Client: The target is the epsilon subunit of DNA-directed RNA polymerase from Lactobacillaceae. The site spans several strands and their neighbouring helices and loops, and the binder is a nanobody.

Target sequence: MIYKVLYQPNPQENPKRESTKSLYLNANTEAEVRDLIRDNTSYTVEYIQPLAGKHLEFEQKEPGFKITEFK

Starting nanobody: EVQVVESGGGLVQPGGSLRLSCAASGFPFPFSDYIVGWYRQAPGNQHERVAIIFPNGSTNYPDSVKGRFTISRDNAKNTGYLQMNSLKSEDTAVYYCATLYVFSHSLGGDYWGQGTQVTVSS

The two are predicted to dock like this:
């Protein structure tokens, strides 16, 4: 299942005017998404949105859409 | 036209309370699919996020306001709220409401209001 993850890339800086950062993951559960981010990045996860149907189709058509993969 | 209008600011004594409102109109998608955030800026400082609420109802706050501020929303009224309790002089700032459509591919989908002044003084 595809998840859109909203995150803060630098947890050590004071919050500024928010510039939303997002990435897309293929995972089976929200818990797996949290584990993947914890194990592979220093990002702070703020929100996890499952993407399916028309919403996934819309976002997939935009230039620069990609699934993030960790090895 | 997408519009976001803040209201409810004012002058209050330390230890007092205020409730800010964020009225949204003209949104092309259901308000319930938008993220709502409250930000503040004091003179000479950068914007600081003080509360955020996501479509699933989850919230987050920085340590500076945690326990004192509560963000909420009424999706039927297209309105976000910030309840501010136990106000301190360092909470003096212009408060802005910002919204972002959760399914937006573009980072430029944020809509901000003009701000409402909160002044905490004896």

Consultant: Every structure and binding effect we discuss is inferred by computation, not measured. Numbering is sequential along each chain, with no antibody scheme. At the start, the binder's CDR2 rests on the target's strand residues E46 and Y47, while CDR3 hydrogen-bonds to target K4 and reaches Q49, L51, H55 and the loop around E62. The framework meets target P15, K16 and R17, and its R49 forms a salt bridge with target E46.

Client: The first candidate is F54L+N56L, in CDR2. Both original residues lie against the target's Y47, and F54 also meets its E46.

Consultant: Computed binding goes down sharply, and no reliable bound arrangement emerges. Leucine may be a poor substitute for the flat ring or the polar amide, but their effects cannot be separated.

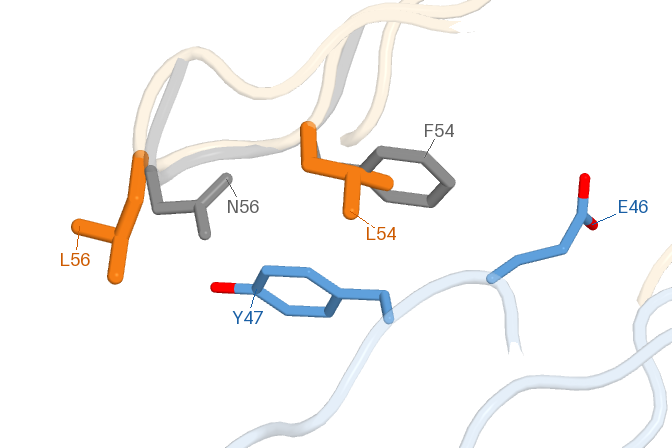
F54L+N56L laid onto the earlier pose by target E46 and Y47, with old side chains gray, new ones orange and target residues blue. Each close-up shows one of several predicted models, with close polar atoms joined by dashes; only those that persist from model to model count as bonds in the text.

Client: What about H105K in CDR3? The histidine touches target E62 and hydrogen-bonds to the backbone of target P63.

Consultant: It is predicted to be harmless but no advance, so the starting design stays. The lysine only grazes target T20. Binder S106 gains a hydrogen bond to target E62 and binder L107 meets target F58, perhaps offsetting the histidine's contacts and others lost at target K4 and K16.

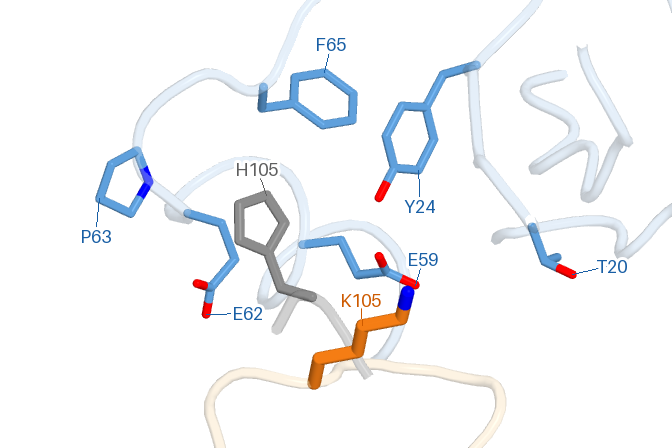
H105K with target T20, Y24, E62 and P63.

Client: And F103M? This CDR3 phenylalanine sits against the target's Q49, L51 and H55.

Consultant: That replacement is predicted to be very harmful. The binder has no dependable placement, which suggests that a flexible hydrophobic chain cannot stand in for the rigid ring.

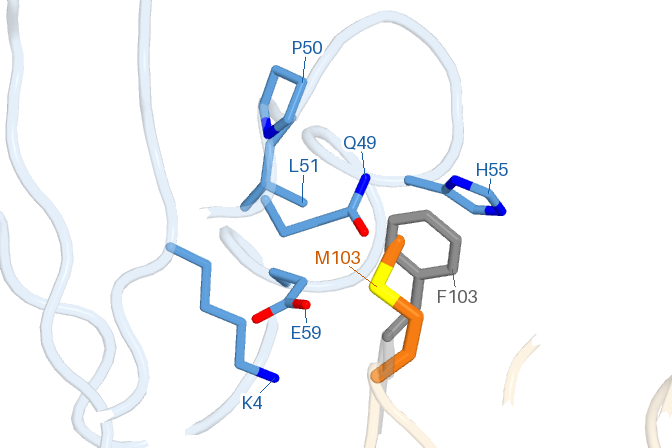
F103M with target Q49, L51 and H55.

Client: Next is N60L+A98E. N60 in CDR2 just brushes target E46, and A98 in CDR3 has no lasting contact.

Consultant: Computed binding goes up, and this becomes the running best. L60 settles against target E46, E98 lightly touches target R17, and binder L107 gains contact with target S22. Leucine may suit the carbon stretch of the glutamate side chain, though this pair alone cannot assign the credit.

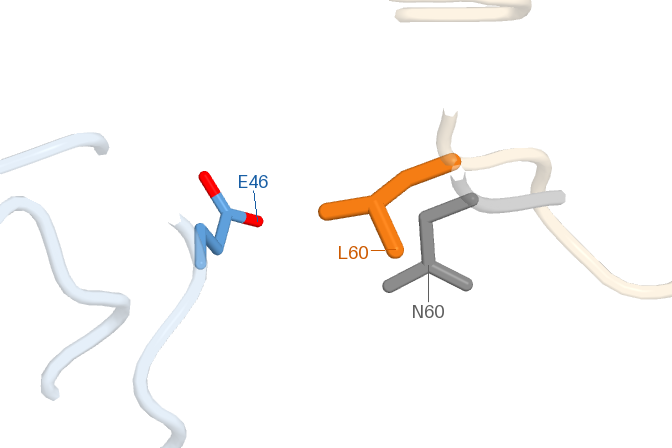
N60L beside target E46.

Client: From there, what does L60Q+F103R do? L60 leans on target E46, and F103 on target Q49, L51 and H55.

Consultant: It sends computed binding far down, leaving the placement uncertain. Both replacements put polar groups where hydrophobic side chains sit, and either could be responsible.

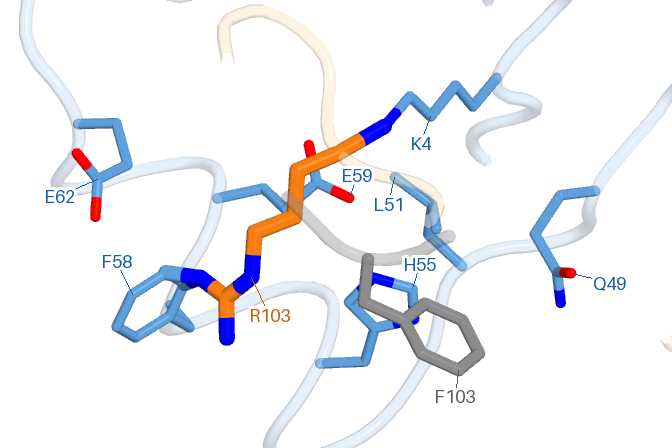
F103R with target Q49, L51, H55 and E59.

Client: Consider N56L+F103R+L107F. N56 contacts target Y47, F103 the same patch around target L51, and L107 target L6 and S22.

Consultant: The combination is predicted to be severely harmful, with no trustworthy complex. F103R is shared with the previous candidate and is a reasonable suspect, but neither isolates it.

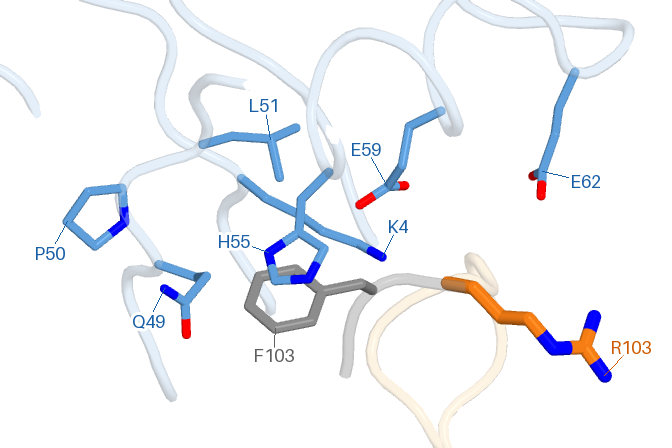
F103R laid onto the earlier pose, with target Q49, L51 and H55.

Client: How does P55V fare? The CDR2 proline rests on target Y47.

Consultant: Computed binding goes down. Valine still meets Y47, and binder S104 gains a hydrogen bond to target E62, but binder V102 and L107 lose their contacts with target Y47 and S22, respectively. Proline's constrained backbone may help position the surrounding loops.

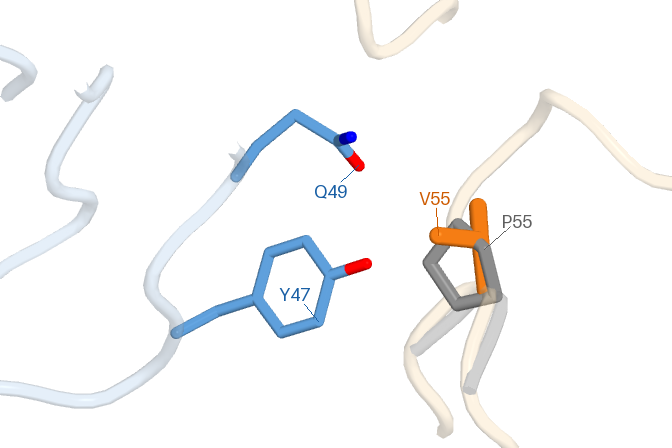
P55V with target Y47 and Q49.

Client: Now I35F+F54Y+S104G. I35 in CDR1 skims target L6, F54 covers target E46 and Y47, and the backbone of S104 hydrogen-bonds to target K4.

Consultant: There is a large fall in computed binding, and no clear docking geometry. The bigger side chains might crowd the strands, or glycine might loosen CDR3.

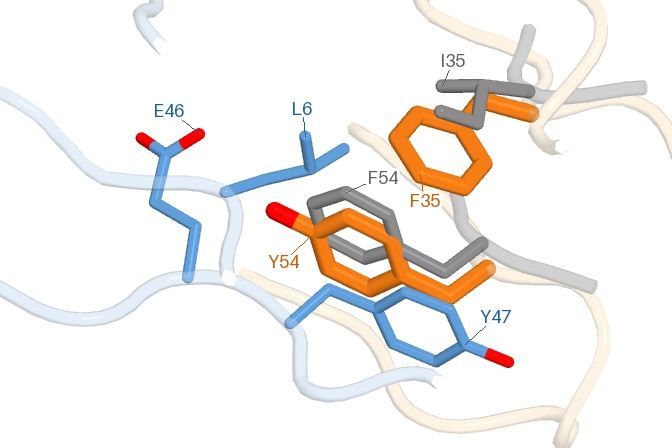
I35F+F54Y with target L6, E46 and Y47.

Client: What of L100W+V102L+G109Q, all in CDR3? L100 has no stable contact, and G109 grazes target R17. V102 touches target Y47 and makes a backbone hydrogen bond to target K4.

Consultant: Together they are predicted to be helpful, and all three enter the running best. W100 lies against target R17, L102 keeps the valine's contacts and adds target Q49, and Q109 has no steady partner. Binder S104 and H105 gain hydrogen bonds to target E62 and E59, respectively, although some packing on target Y24 and S22 goes. Tryptophan's broad ring suits arginine, and leucine reaches farther than valine, so either may contribute.

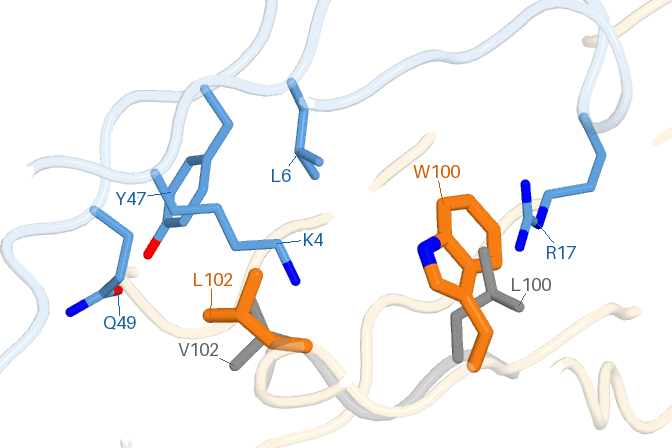
L100W+V102L with target K4, R17, Y47 and Q49.

Client: Then L60N+F103N+H105E. L60 meets target E46, and F103 its usual patch. H105 now hydrogen-bonds to target Y24, E59 and E62, and to the target backbone at P63 and F65.

Consultant: Computed binding goes down steeply, without a credible bound structure. Glutamate may be repelled by the target's E59 and E62, while both asparagines give up hydrophobic surface.

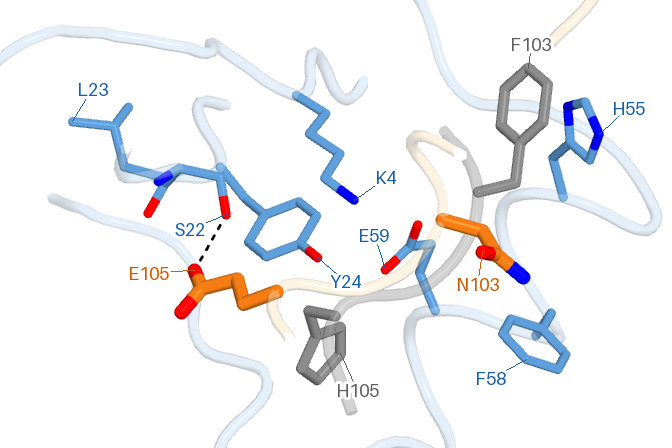
F103N+H105E with target Y24, H55, F58 and E59.

Client: What happens with E98A, restoring the alanine? In the running best, E98 lies against target R17 and forms a salt bridge with it.

Consultant: Up goes computed binding, so the alanine is carried forward. It has no regular target contact, and binder P55 and S106 lose interactions with target Y47 and E62, so the contacts do not explain the gain. Perhaps stripping water from the glutamate costs more than the salt bridge returns. The result also hints that N60L was the useful half of the earlier pair.

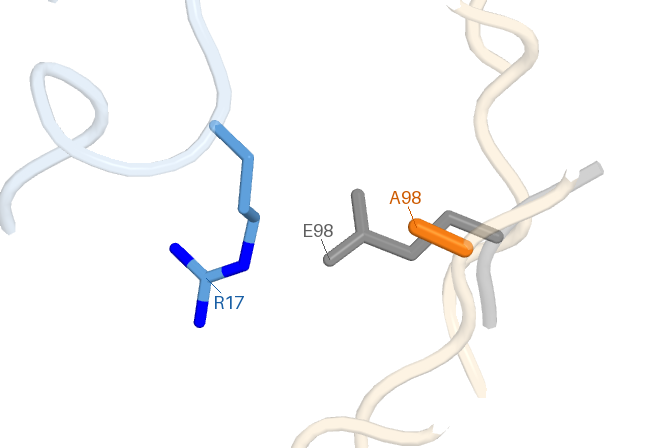
E98A beside target R17.

Client: How about F103H alone? The phenylalanine still covers target Q49, L51 and H55.

Consultant: It is predicted to be harmful. Histidine hydrogen-bonds to target H55 and E59 but leaves Q49 and L51, and binder H105 loses its own bond to E59. New contacts elsewhere, with target F58 and E18, apparently do not make up for that.

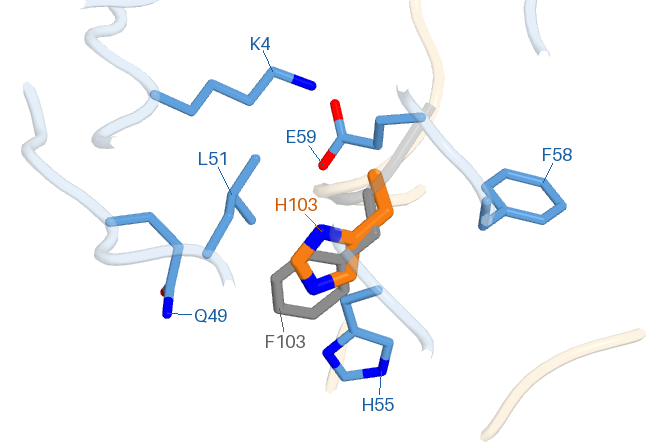
F103H with target Q49, L51, H55 and E59.

Client: And S104R? The serine hydrogen-bonds to target E62 and, through its backbone, to target K4.

Consultant: Computed binding goes down a long way. Arginine keeps the backbone bond, lies on target F58 and forms a salt bridge with target E62. However, binder H105 loses hydrogen bonds to target E59 and E62 while gaining contacts with target Y24 and G64. Disturbing that neighbour may outweigh the new charge pair.

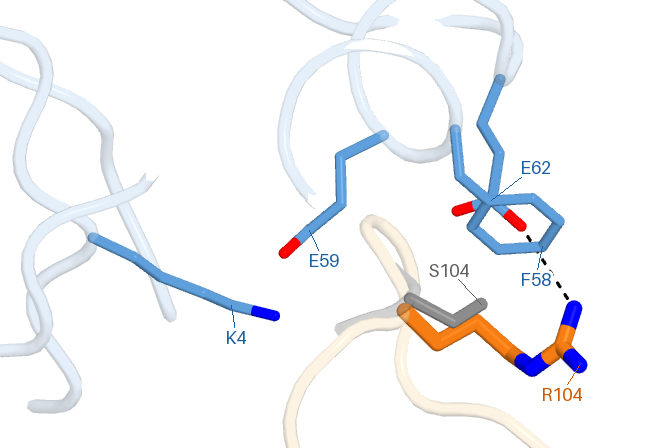
S104R with target K4, F58, E59 and E62.

Client: Take S58Y+F103Q+S106Y. S58 in CDR2 brushes target Y47, S106 in CDR3 brushes target E62, and F103 sits on the patch around target L51.

Consultant: This candidate is predicted to be highly harmful, and its position on the target is unresolved. Losing the phenyl ring is a plausible cause, though the bulky tyrosines could also interfere.

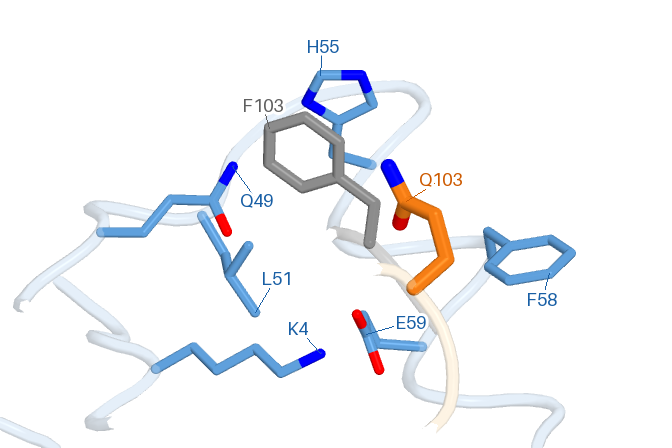
F103Q with target Q49, L51 and H55.

Client: Where does N56S+W100S land? N56 rests against target Y47, and W100 against target R17.

Consultant: Below the running best: computed binding goes down. S56 keeps touching Y47 and adds hydrogen bonds to it, S100 hydrogen-bonds to R17, and binder Q46 and H105 gain contacts. Tryptophan's broad cover may be worth more than these additions, but N56S could share the blame.

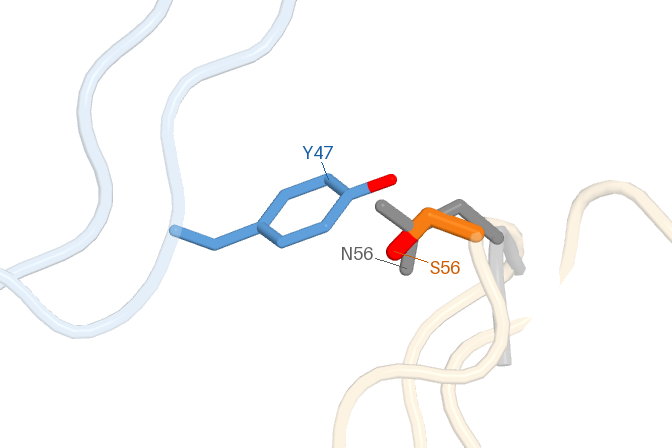
N56S beside target Y47.

Client: Suppose we take W100E+F103Y. W100 lies on target R17, and F103 on target Q49, L51 and H55.

Consultant: The pair is predicted to be strongly harmful. E100 forms a salt bridge with R17, and Y103 keeps the ring's contacts while reaching target E59. Binder H105 loses its hold on E59, and binder H47 its hydrogen bond to target E18. Tyrosine may compete with H105, and glutamate may be a poor exchange for tryptophan's surface.

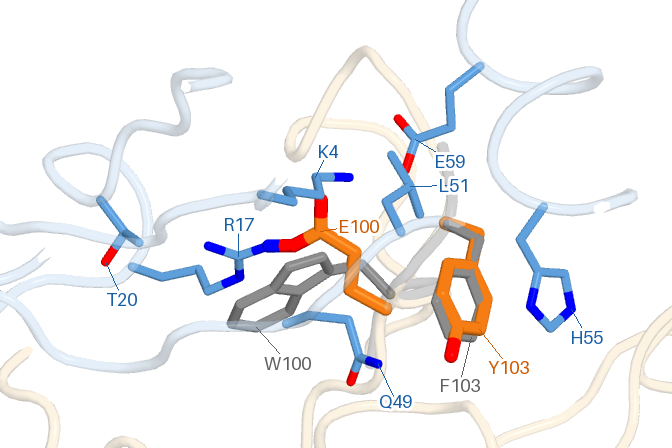
W100E+F103Y with target R17, Q49, L51, H55 and E59.

Client: What about L60I+L102Q+F103M? L60 meets target E46, L102 meets target K4, Y47 and Q49, and F103 covers its patch.

Consultant: Computed binding goes down heavily, with no settled complex to inspect. F103M alone has a similar effect on the starting design, so this says little about the other two.

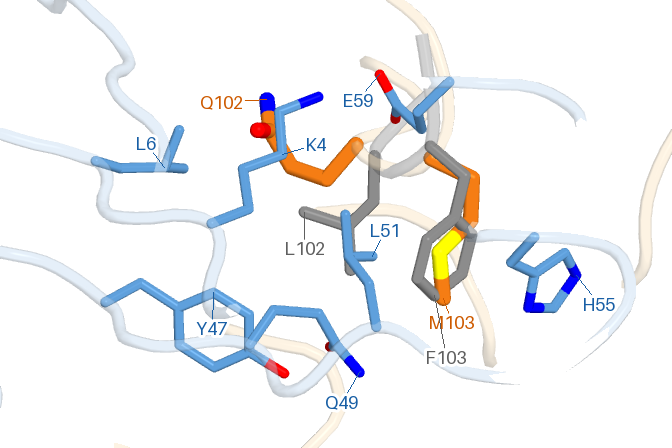
L102Q+F103M with target Y47, Q49, L51 and H55.

Client: And P55N+F103L? P55 now only skims target Y47, while F103 contacts target Q49, L51 and H55.

Consultant: These are predicted to be very harmful, and the binder cannot be placed with confidence. Both proline's rigidity and phenylalanine's flat face may be missed, in line with the single replacements at those positions.

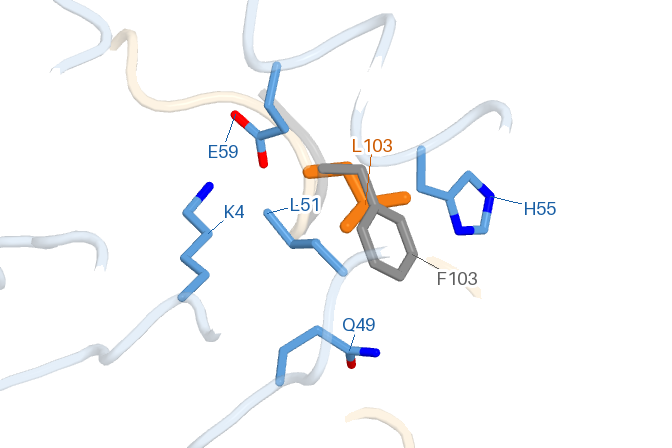
F103L with target Q49, L51 and H55.

Client: How does F103Y+S104R+H105G compare? F103 sits on its patch, S104 bonds to target K4 and E62, and H105 engages target Y24, E59, E62, P63 and F65.

Consultant: Computed binding goes down, though less than with S104R alone. Y103 keeps the patch and adds a hydrogen bond to target Q49, but R104 and G105 make only glancing contacts. The lost hydrogen-bond network is a likely cost; the contacts do not explain why the drop is milder.

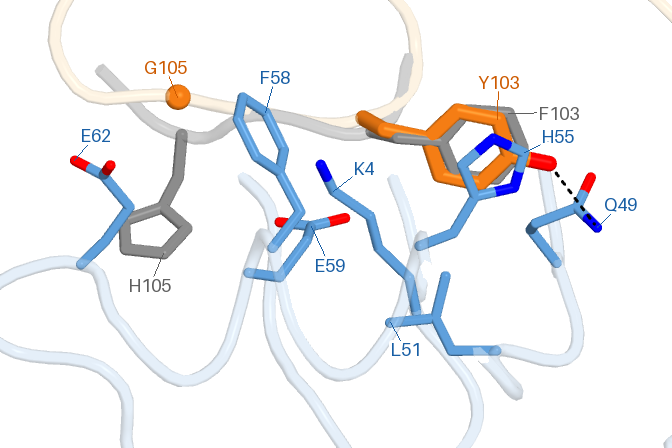
F103Y+H105G with target Q49, H55, F58 and E62.

Client: Which design comes out best overall?

Consultant: The one carrying N60L+L100W+V102L+G109Q, with A98 restored. Its computed binding is far above the start's, and its interface is predicted with confidence.

Final nanobody: EVQVVESGGGLVQPGGSLRLSCAASGFPFPFSDYIVGWYRQAPGNQHERVAIIFPNGSTLYPDSVKGRFTISRDNAKNTGYLQMNSLKSEDTAVYYCATWYLFSHSLGQDYWGQGTQVTVSS

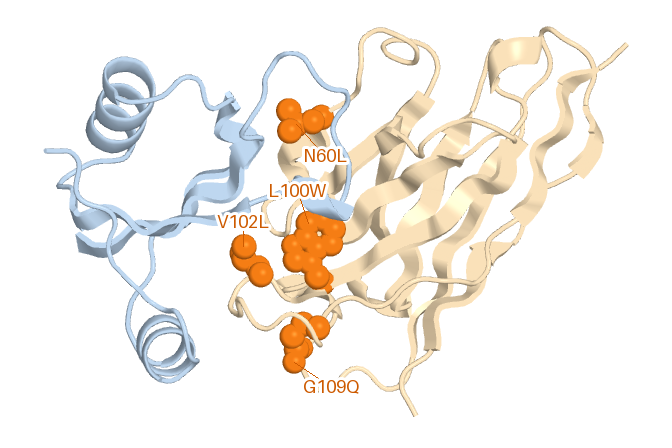
The final complex, with the target pale blue, the binder pale orange and side chains that differ from the start as orange spheres.

Client: So what does this target want from a binder?

Consultant: The predictions favor a CDR3 with phenylalanine at 103, against target Q49, L51 and H55. Every candidate replacing it fares worse, although only methionine and histidine are tested alone. On either side, binder L102 and the small S104 hold target K4 through their backbones. Binder H105 bonds to target Y24, E59 and E62, though lysine is tolerated there in the starting design.

Over target E46 and Y47, the favored binder has hydrophobic F54, L60 and L102, keeps P55 and N56, and retains the R49 salt bridge. At target R17 it offers aromatic Y39, W100 and W112, plus a salt bridge from D110, with alanine preferred to glutamate at 98. The support for L60, W100 and L102 comes from combined replacements.

The predictions argue against giving up ring packing for polar contacts, or unsettling H105 with a long neighbour. Designs with an extra salt bridge from position 98, 100 or 104 all fall below the final one, so an opposite charge nearby is not reason enough for a replacement.